# Designing a minibinder for a Burkholderia DUF2844 protein

The target is a DUF2844 domain-containing protein from Burkholderia pyrrocinia.

Target sequence: MRISYLCRAAIIAVLAHASASHAHLGGNVSSVNTDQSVLRATRMTESAQRYTIHQMTLPRGTLVREYVSPAGVVFGVSWHGPVMPNLKQILGSYSTEAGNGAKAFREKYPGLGPVLVANSNLSMVTAGHMGGYVGHAFLRQSMPAGVTGRDIK

Starting binder: MSAILEAILGAFDFMIRIFEMKLKESKDDPEKAKKLRKMLKPLKKIRDLFEEEYESEDSDSGDDFEDQDDEIIPFFSGFFRSLWGIYRAIFFKQ

Predicted starting complex, target first:
């Protein structure tokens, strides 16, 4: 109860700065504009009943889709195309957790094939090799009611 | 156990998408297109079976989810490795 408003504001401001500069998954809808600029993408918006999709086309043809809840949170991202997108950019602050999960998966299950990361909040599936990459990542705790990982494609 | 099944379903969906993209690119090569269709059919069937299991969520098996993960993931890792090997034989032996 001694947690002062100033201490909480300072911690939030620091996390918000990190999120605003690099985080996209888990950020607010304004981080879509940052990702579009950094990825040099053209952008199209689609509305669905439970979320909005911002589809970005990267210069070499890879599509990146960012899924925004009615609360304004980017709860999911997906990609598919001939070139691997900058996952550090689109996963933001979750990129370290996703990378660690992927490393652990490959260490336990070596070889070719999809990589699966399934934690309590973050989920990621990524597949492909040169010539075709697909995948998605999402935050279970931020998904709108009735939305599943299979909607994020 | 829905997190692992959901991830496996995602992996099936993405492998199917890769093959469908390659099928579109192979319209001028009927032999490759035929091989891709032959791979796509059973892949979609297996995905549909897992989709049914995921949606049923027969919750009574919940006491051993960790054991299912240890058996299911190695099986699918081996399955996808084999599938990827066939894909490479179709597209990279040329």
């Amino acid at each position: 109860m001694r947690i002062s408003y100033l201490c909480r504001a300072a911690i939030i401001a620091v996390l918000a700065h990190a999120s605003a500069s690099h985080a996209h998954l888990g950020g607010n809808v304004s981080s879509v504009n940052t990702d579009q600029s950094v990825l040099r993408a053209t952008r199209m918006t689609e509305s669905a009943q439970r979320y909005t999709i911002h589809q970005m086309t990267l210069p070499r043809g890879t599509l990146v889709r960012e899924y925004v809840s009615p609360a304004g949170v980017v709860f999911g991202v997906s990609w598919h195309g001939p070139v691997m997108p900058n996952l550090k950019q689109i996963l933001g602050s979750y990129s370290t957790e996703a990378g660690n999960g992927a490393k652990a998966f490959r260490e336990k299950y070596p070889g070719l094939g999809p990589v699966l990361v399934a934690n309590s909040n973050l989920s990621m599936v990524t597949a492909g090799h040169m010539g075709g990459y697909v995948g998605h990542a999402f935050l279970r705790q931020s998904m709108p009611a009735g939305v599943t990982g299979r909607d994020i494609k | 156990m829905s997190a692992i099944l959901e991830a496996i379903l995602g992996a099936f969906d993405f492998m199917i998408r890769i093959f469908e993209m390659k099928l579109k690119e192979s319209k001028d090569d009927p032999e490759k297109a035929k091989k891709l269709r032959k791979m796509l059919k059973p892949l979609k069937k297996i995905r549909d079976l897992f989709e049914e299991e995921y949606e049923s969520e027969d919750s009574d098996s919940g006491d051993d989810f960790e054991d299912q993960d240890d058996e299911i993931i190695p099986f699918f890792s081996g399955f996808f490795r084999s599938l990827w090997g066939i894909y490479r034989a179709i597209f990279f032996k040329q």

All structures and effects on binding here are a prediction model's estimates, not measurements.

## Mutant 1

Problem: What happens when the binder changes Ile8 to Met and Ala11 to Phe in helix 1, and Tyr54 to Gly in helix 2?

Solution: Predicted binding is about the same, so the starting design remains the running best. Met8 rests more fully against target Leu116, and Phe11 trades target Pro114 for Val125 and Val134. Position 54 stays off the interface. Binder Glu6 loses its hydrogen bond to target Gly149, perhaps offsetting the added hydrophobic contact.

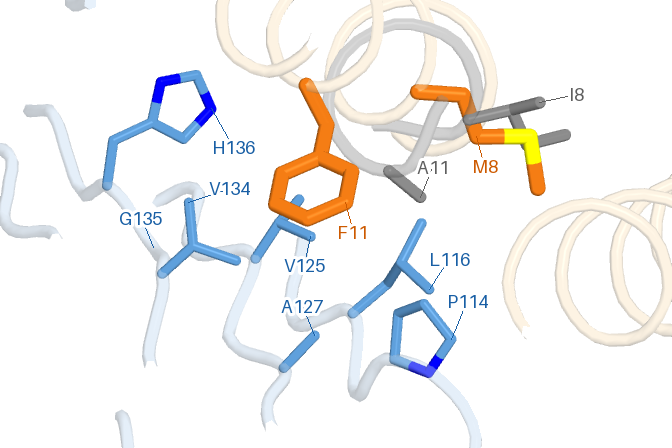
Ala11 to Phe and Ile8 to Met near target Leu116, Val125 and Val134, with old side chains gray, new ones orange and target residues blue. Dashes in these pictures mark polar contacts in a single prediction; a bond that most other predictions lack is treated as absent in the text.

## Mutant 2

Problem: How does the binder fare with Ala11 to Val in helix 1, plus Arg81 to Tyr and Arg88 to Lys in helix 4?

Solution: It is predicted to bind more weakly and is dropped. Val11 meets target Val125 instead of Pro114, and Lys88 only grazes the target. Tyr81 lies against target Leu112 and His129 but gives up arginine's hydrogen bond to the Pro110 backbone, possibly a useful anchor.

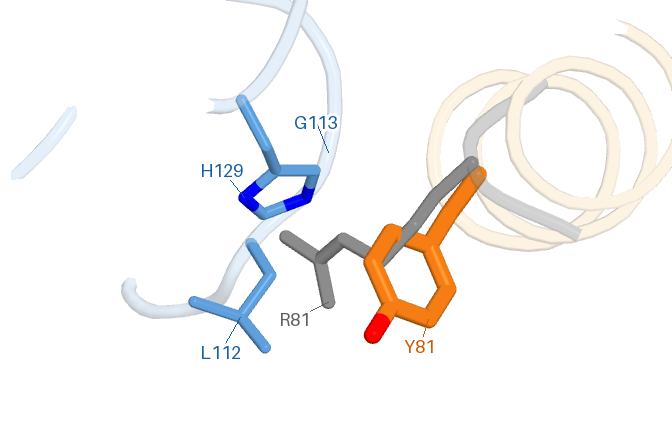
Arg81 to Tyr near target Leu112 and His129, with the old binder laid onto the new pose.

## Mutant 3

Problem: What follows from Glu6 to Leu and Ile8 to His in helix 1, with Glu51 to Pro in helix 2?

Solution: Predicted binding is far weaker, and the running best stands. The model cannot place this mutant reliably, so explanations are tentative. The replaced glutamates formed salt bridges with target Arg140 and Arg150, which neither leucine nor proline can do. Proline may also disrupt helix 2.

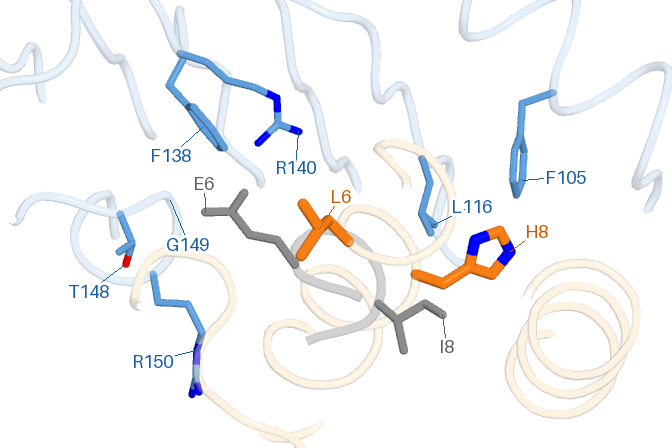
Glu6 to Leu and Ile8 to His, laid onto the earlier pose near target Leu116, Arg140 and Gly149.

## Mutant 4

Problem: Binder Leu9, in helix 1, lies against target Arg150. What does Leu9 to Glu do?

Solution: It is expected to reduce affinity and is not kept. Glu9 forms a salt bridge with that arginine, but binder Asp13 loses its own. The new acid apparently displaces an existing partner while sacrificing leucine's nonpolar contact.

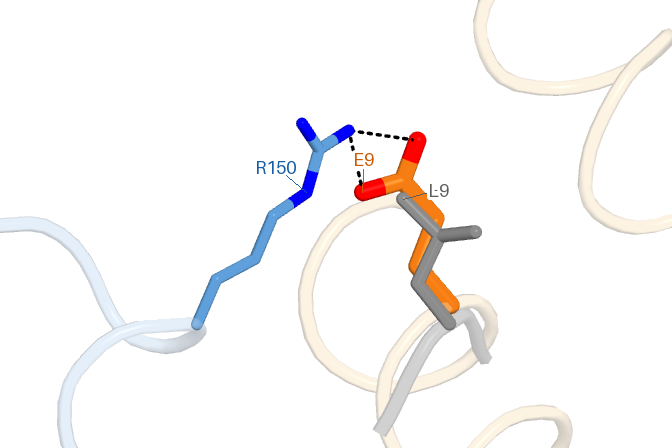
Leu9 to Glu beside target Arg150.

## Mutant 5

Problem: Binder Ala7, in helix 1, touches target Leu116. What about Ala7 to Thr?

Solution: This mutant is predicted to bind more tightly and becomes the running best. Threonine keeps the Leu116 contact and adds a hydrogen bond to target Ser123. Having both a methyl and a hydroxyl probably suits this partly polar spot.

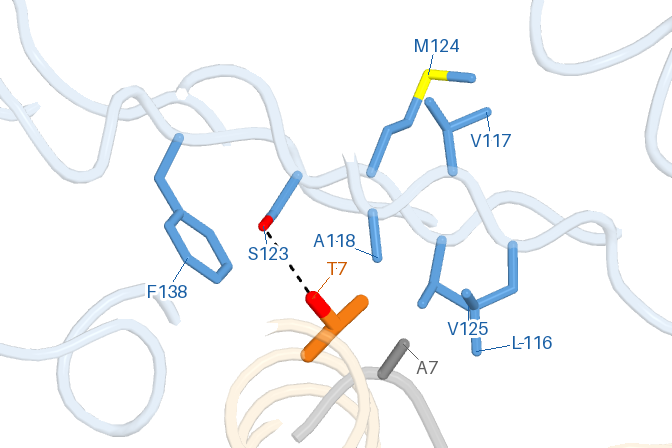
Ala7 to Thr among target Leu116, Ala118 and Ser123.

## Mutant 6

Problem: What comes of Ala3 to Pro, Phe14 to Thr and Glu25 to Gln, all in binder helix 1?

Solution: Together they are predicted to improve binding, and all are carried forward. Pro3 adds a backbone hydrogen bond to target Arg140, while Gln25 just brushes target Gly131. Phe14 spread over target Ser78, Val134, Gly135, His136 and Lys153, whereas Thr14 sits against Val125 and Val134. The binder shifts, and its Thr7 also hydrogen-bonds to target Arg140. The smaller residue at 14 may let the helix settle differently, though no change is tested alone.

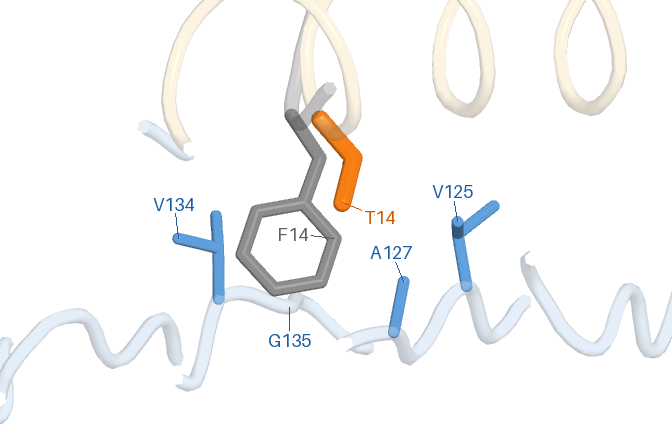
Phe14 to Thr near target Val125 and Val134, with the old binder laid onto the new pose.

## Mutant 7

Problem: How do Ile8 to Val and Met21 to Tyr in helix 1 combine with Arg88 to Met in helix 4?

Solution: Predicted binding is stronger, making this the running best. Val8 remains marginal. Tyr21 keeps methionine's contacts with target His80 and Gly81 and extends to Gly132, plausibly because a flat ring fits well over glycines. Position 88 moves from target Leu112 to His129. Binder Arg17 also exchanges its hydrogen bond to target His80 for bonds to the Trp79 and Gly135 backbone.

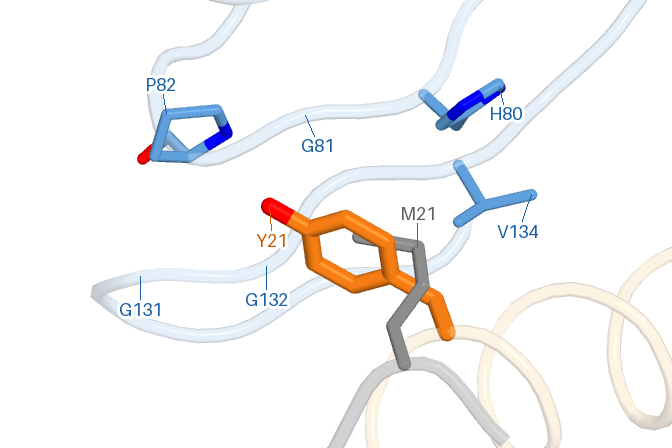
Met21 to Tyr near target His80, Gly81 and Gly132.

## Mutant 8

Problem: What is the effect of Arg47 to Phe in helix 2, with Ser77 to Thr, Trp84 to Met and Phe92 to Leu in helix 4?

Solution: The mutant is much less likely to bind, by the model, and is discarded. Trp84 covered target Leu112, Gly113, Ala127, Gly128 and His129, but Met84 reaches only Val134. Thr77 loses target Tyr109, Leu92 slips from His129 to Gly131, and Phe47 hardly meets Arg150. Binder Arg17 also loses its bonds to the target backbone. Removing tryptophan's broad ring is a plausible cause, though not an isolated one.

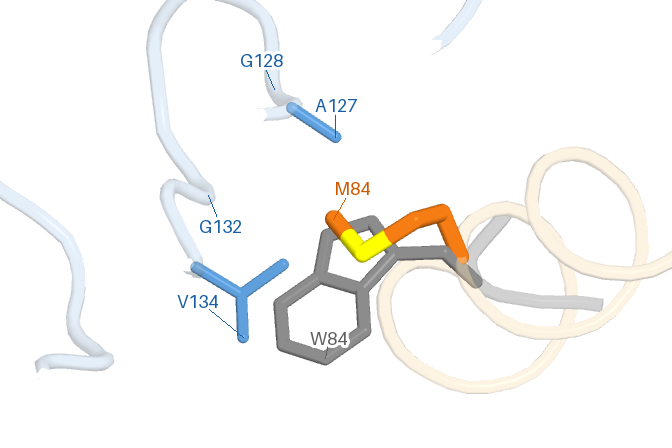
Trp84 to Met near target Ala127, Gly128 and Val134, with the old binder laid onto the new pose.

## Mutant 9

Problem: Do Ala11 to Val and Tyr21 to Phe in helix 1, with Phe80 to Leu in helix 4, alter binding?

Solution: They are predicted to impair it severely, so the running best is unchanged. With no dependable pose, contacts cannot explain why. Branched valine might crowd target Leu116 and Val125, leucine might cover target Pro114 less well, and position 21 loses its hydroxyl.

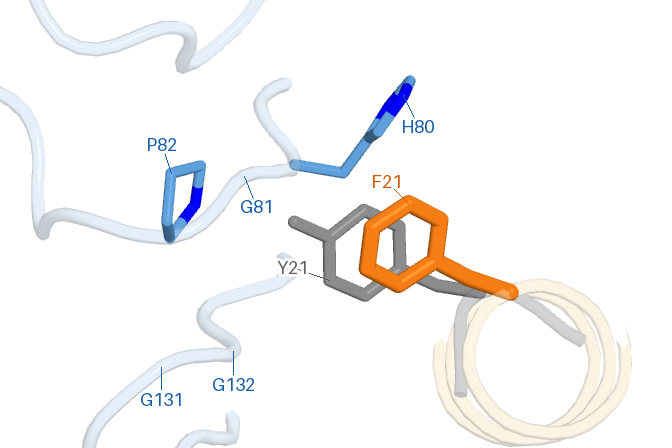
Tyr21 to Phe, laid onto the earlier pose near target His80, Gly81 and Gly132.

## Mutant 10

Problem: What results from Thr7 to Ala and Ile18 to Leu in helix 1, plus Asp70 to Glu and Pro74 to Ala in helix 4?

Solution: The set is expected to enhance affinity and becomes the running best. Glu70, longer than aspartate, reaches target Lys108 for a new salt bridge. Leu18 adds target Gly132 to its Val134 contact, and Ala74 stays against target Tyr109. Ala7 still meets target Leu116 and Ala118 but loses the hydrogen bonds to Ser123 and Arg140. Threonine's earlier advantage may depend on context, or be outweighed by the other changes.

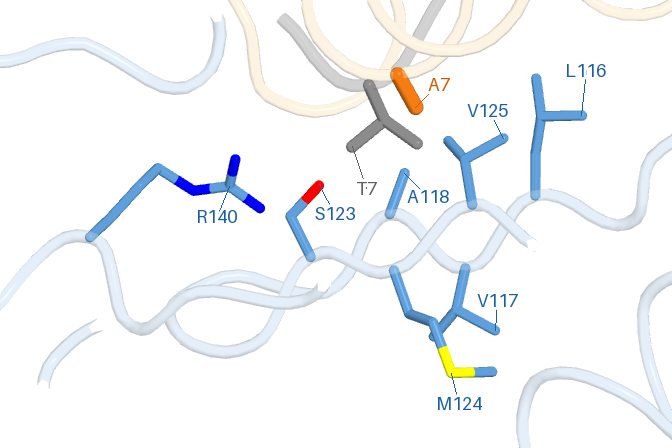
Thr7 to Ala near target Leu116, Ala118, Ser123 and Arg140.

## Mutant 11

Problem: How does binder helix 1 respond to Pro3 to Asp, Ile4 to Leu, Glu6 to Lys and Leu18 to Ile?

Solution: The mutant is predicted to bind far more weakly and is set aside. Asp3 gains a salt bridge with target Arg140 and Leu4 settles against Ala118, while Ile18 loses Gly132. Lys6 abandons glutamate's contacts with target Phe138 and Arg140. A positive charge probably suits this arginine's surroundings poorly.

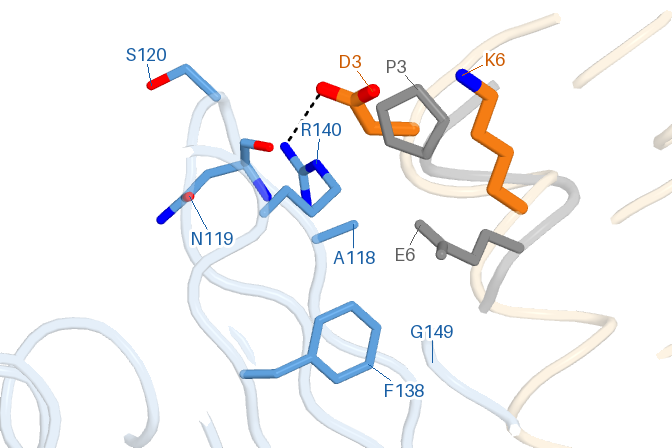
Pro3 to Asp and Glu6 to Lys near target Phe138 and Arg140.

## Mutant 12

Problem: Binder Glu51, in helix 2, forms a salt bridge with target Arg150. What does Glu51 to Gln do?

Solution: Predicted binding is essentially unchanged, and the running best keeps glutamate. Glutamine lies against the same arginine and hydrogen-bonds to it, suggesting that a neutral polar group of equal reach suffices.

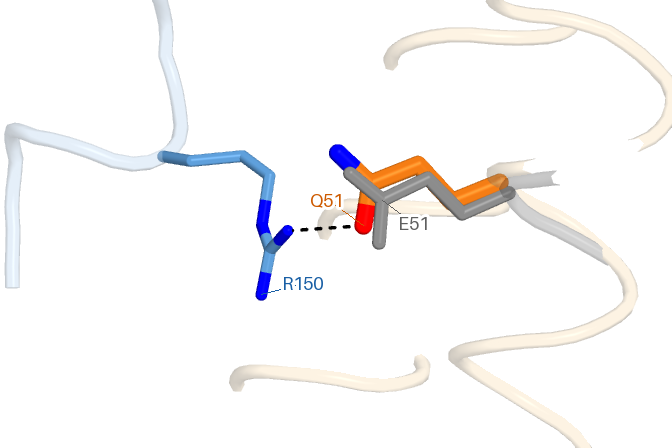
Glu51 to Gln beside target Arg150.

## Mutant 13

Problem: What happens with Lys22 to Ile in helix 1, Glu51 to Asp in helix 2 and Arg81 to Thr in helix 4?

Solution: Predicted binding is much weaker, and none is kept. Asp51 preserves the salt bridge with target Arg150, but Ile22 loses target His129. Thr81 hydrogen-bonds to the target backbone at Leu112 instead of Pro110. Binder Ile73 and Ser77 lose target Leu116 and Phe105 respectively, hinting that helix 4 sits less well.

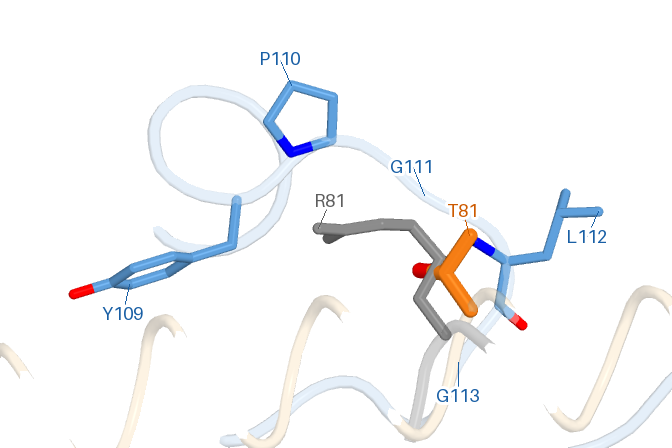
Arg81 to Thr near target Pro110, Gly111 and Leu112.

## Mutant 14

Problem: How do Met15 to Tyr in helix 1, Arg47 to Asp in helix 2 and Trp84 to His in helix 4 fare?

Solution: They are predicted to impair binding greatly, leaving the running best in place. Asp47 turns a like-charge approach to target Arg150 into a salt bridge, and Tyr15 adds target Ala127 to its Pro114 contact. However, the smaller His84 loses target Ala127 and His129, and binder Leu9, Ala11 and Lys22 lose contacts too. As in mutant 8, tryptophan may be hard to replace, although both mutants also change Arg47.

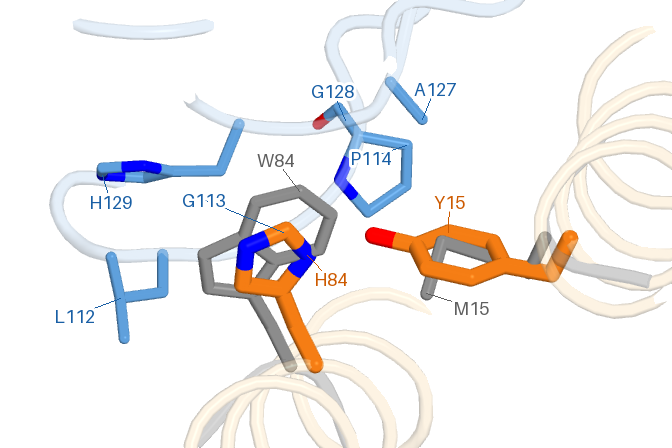
Trp84 to His and Met15 to Tyr near target Leu112, Pro114, Ala127 and His129.

## Mutant 15

Problem: What follows from Leu18 to Tyr and Tyr21 to Gly in helix 1, with Phe92 to Ser in helix 4?

Solution: The mutant is less likely to bind, by the model, and is dropped. Tyr18 adds a hydrogen bond to the backbone of target Gly132. Gly21 loses target His80 and Gly81, and Ser92 loses target His129. That bond probably cannot repay the loss of both aromatic rings.

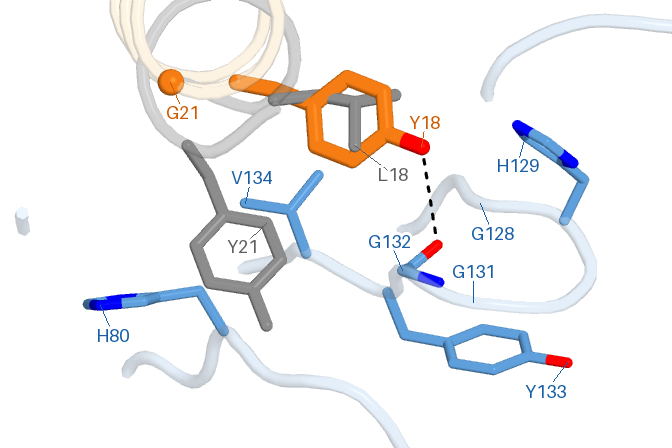
Leu18 to Tyr and Tyr21 to Gly near target His80, Gly132 and Val134.

## What the target wants

The overall best is mutant 10, predicted to bind far more tightly than the starting design.

Final binder: MSPILEAVLGAFDTMIRLFEYKLKQSKDDPEKAKKLRKMLKPLKKIRDLFEEEYESEDSDSGDDFEDQDEEIIAFFSGFFRSLWGIYMAIFFKQ

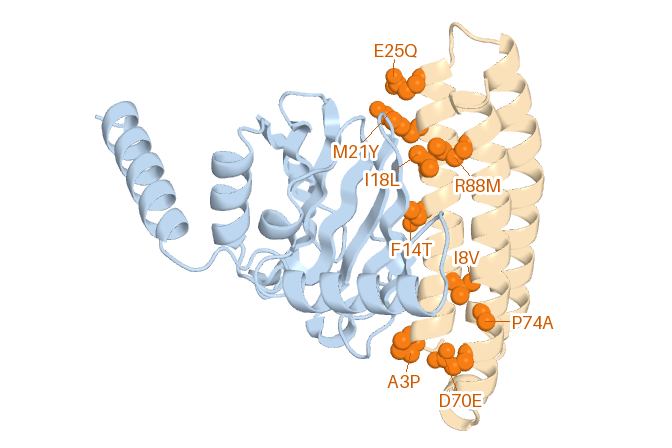
The final complex, with the target pale blue, the binder pale orange and side chains that differ from the start as orange spheres.

Binder helices 1 and 4 carry most of the interface, though few changes were tested alone. In helix 1, the predictions favor compact residues at 7, 11 and 14 over target Leu116, Ala118 and Val125, Leu18 against target Val134, and Tyr21 over target His80 and Gly81. In helix 4, they favor Phe80 on target Pro114, the broad Trp84 across target Leu112 and Ala127 to His129, and Met88 and Phe92 beside that histidine.

Around this core, they favor acids at binder 6, 13 and 70, facing target Arg140, Arg150 and Lys108, with glutamate or glutamine at 51. Binder Arg17 and Arg81 supply hydrogen bonds to the target backbone.

The predictions argue against an acid at binder position 9 and, less certainly, against valine at 11, replacing Glu6 or Arg81, and shrinking the aromatics at 21, 80, 84 and 92.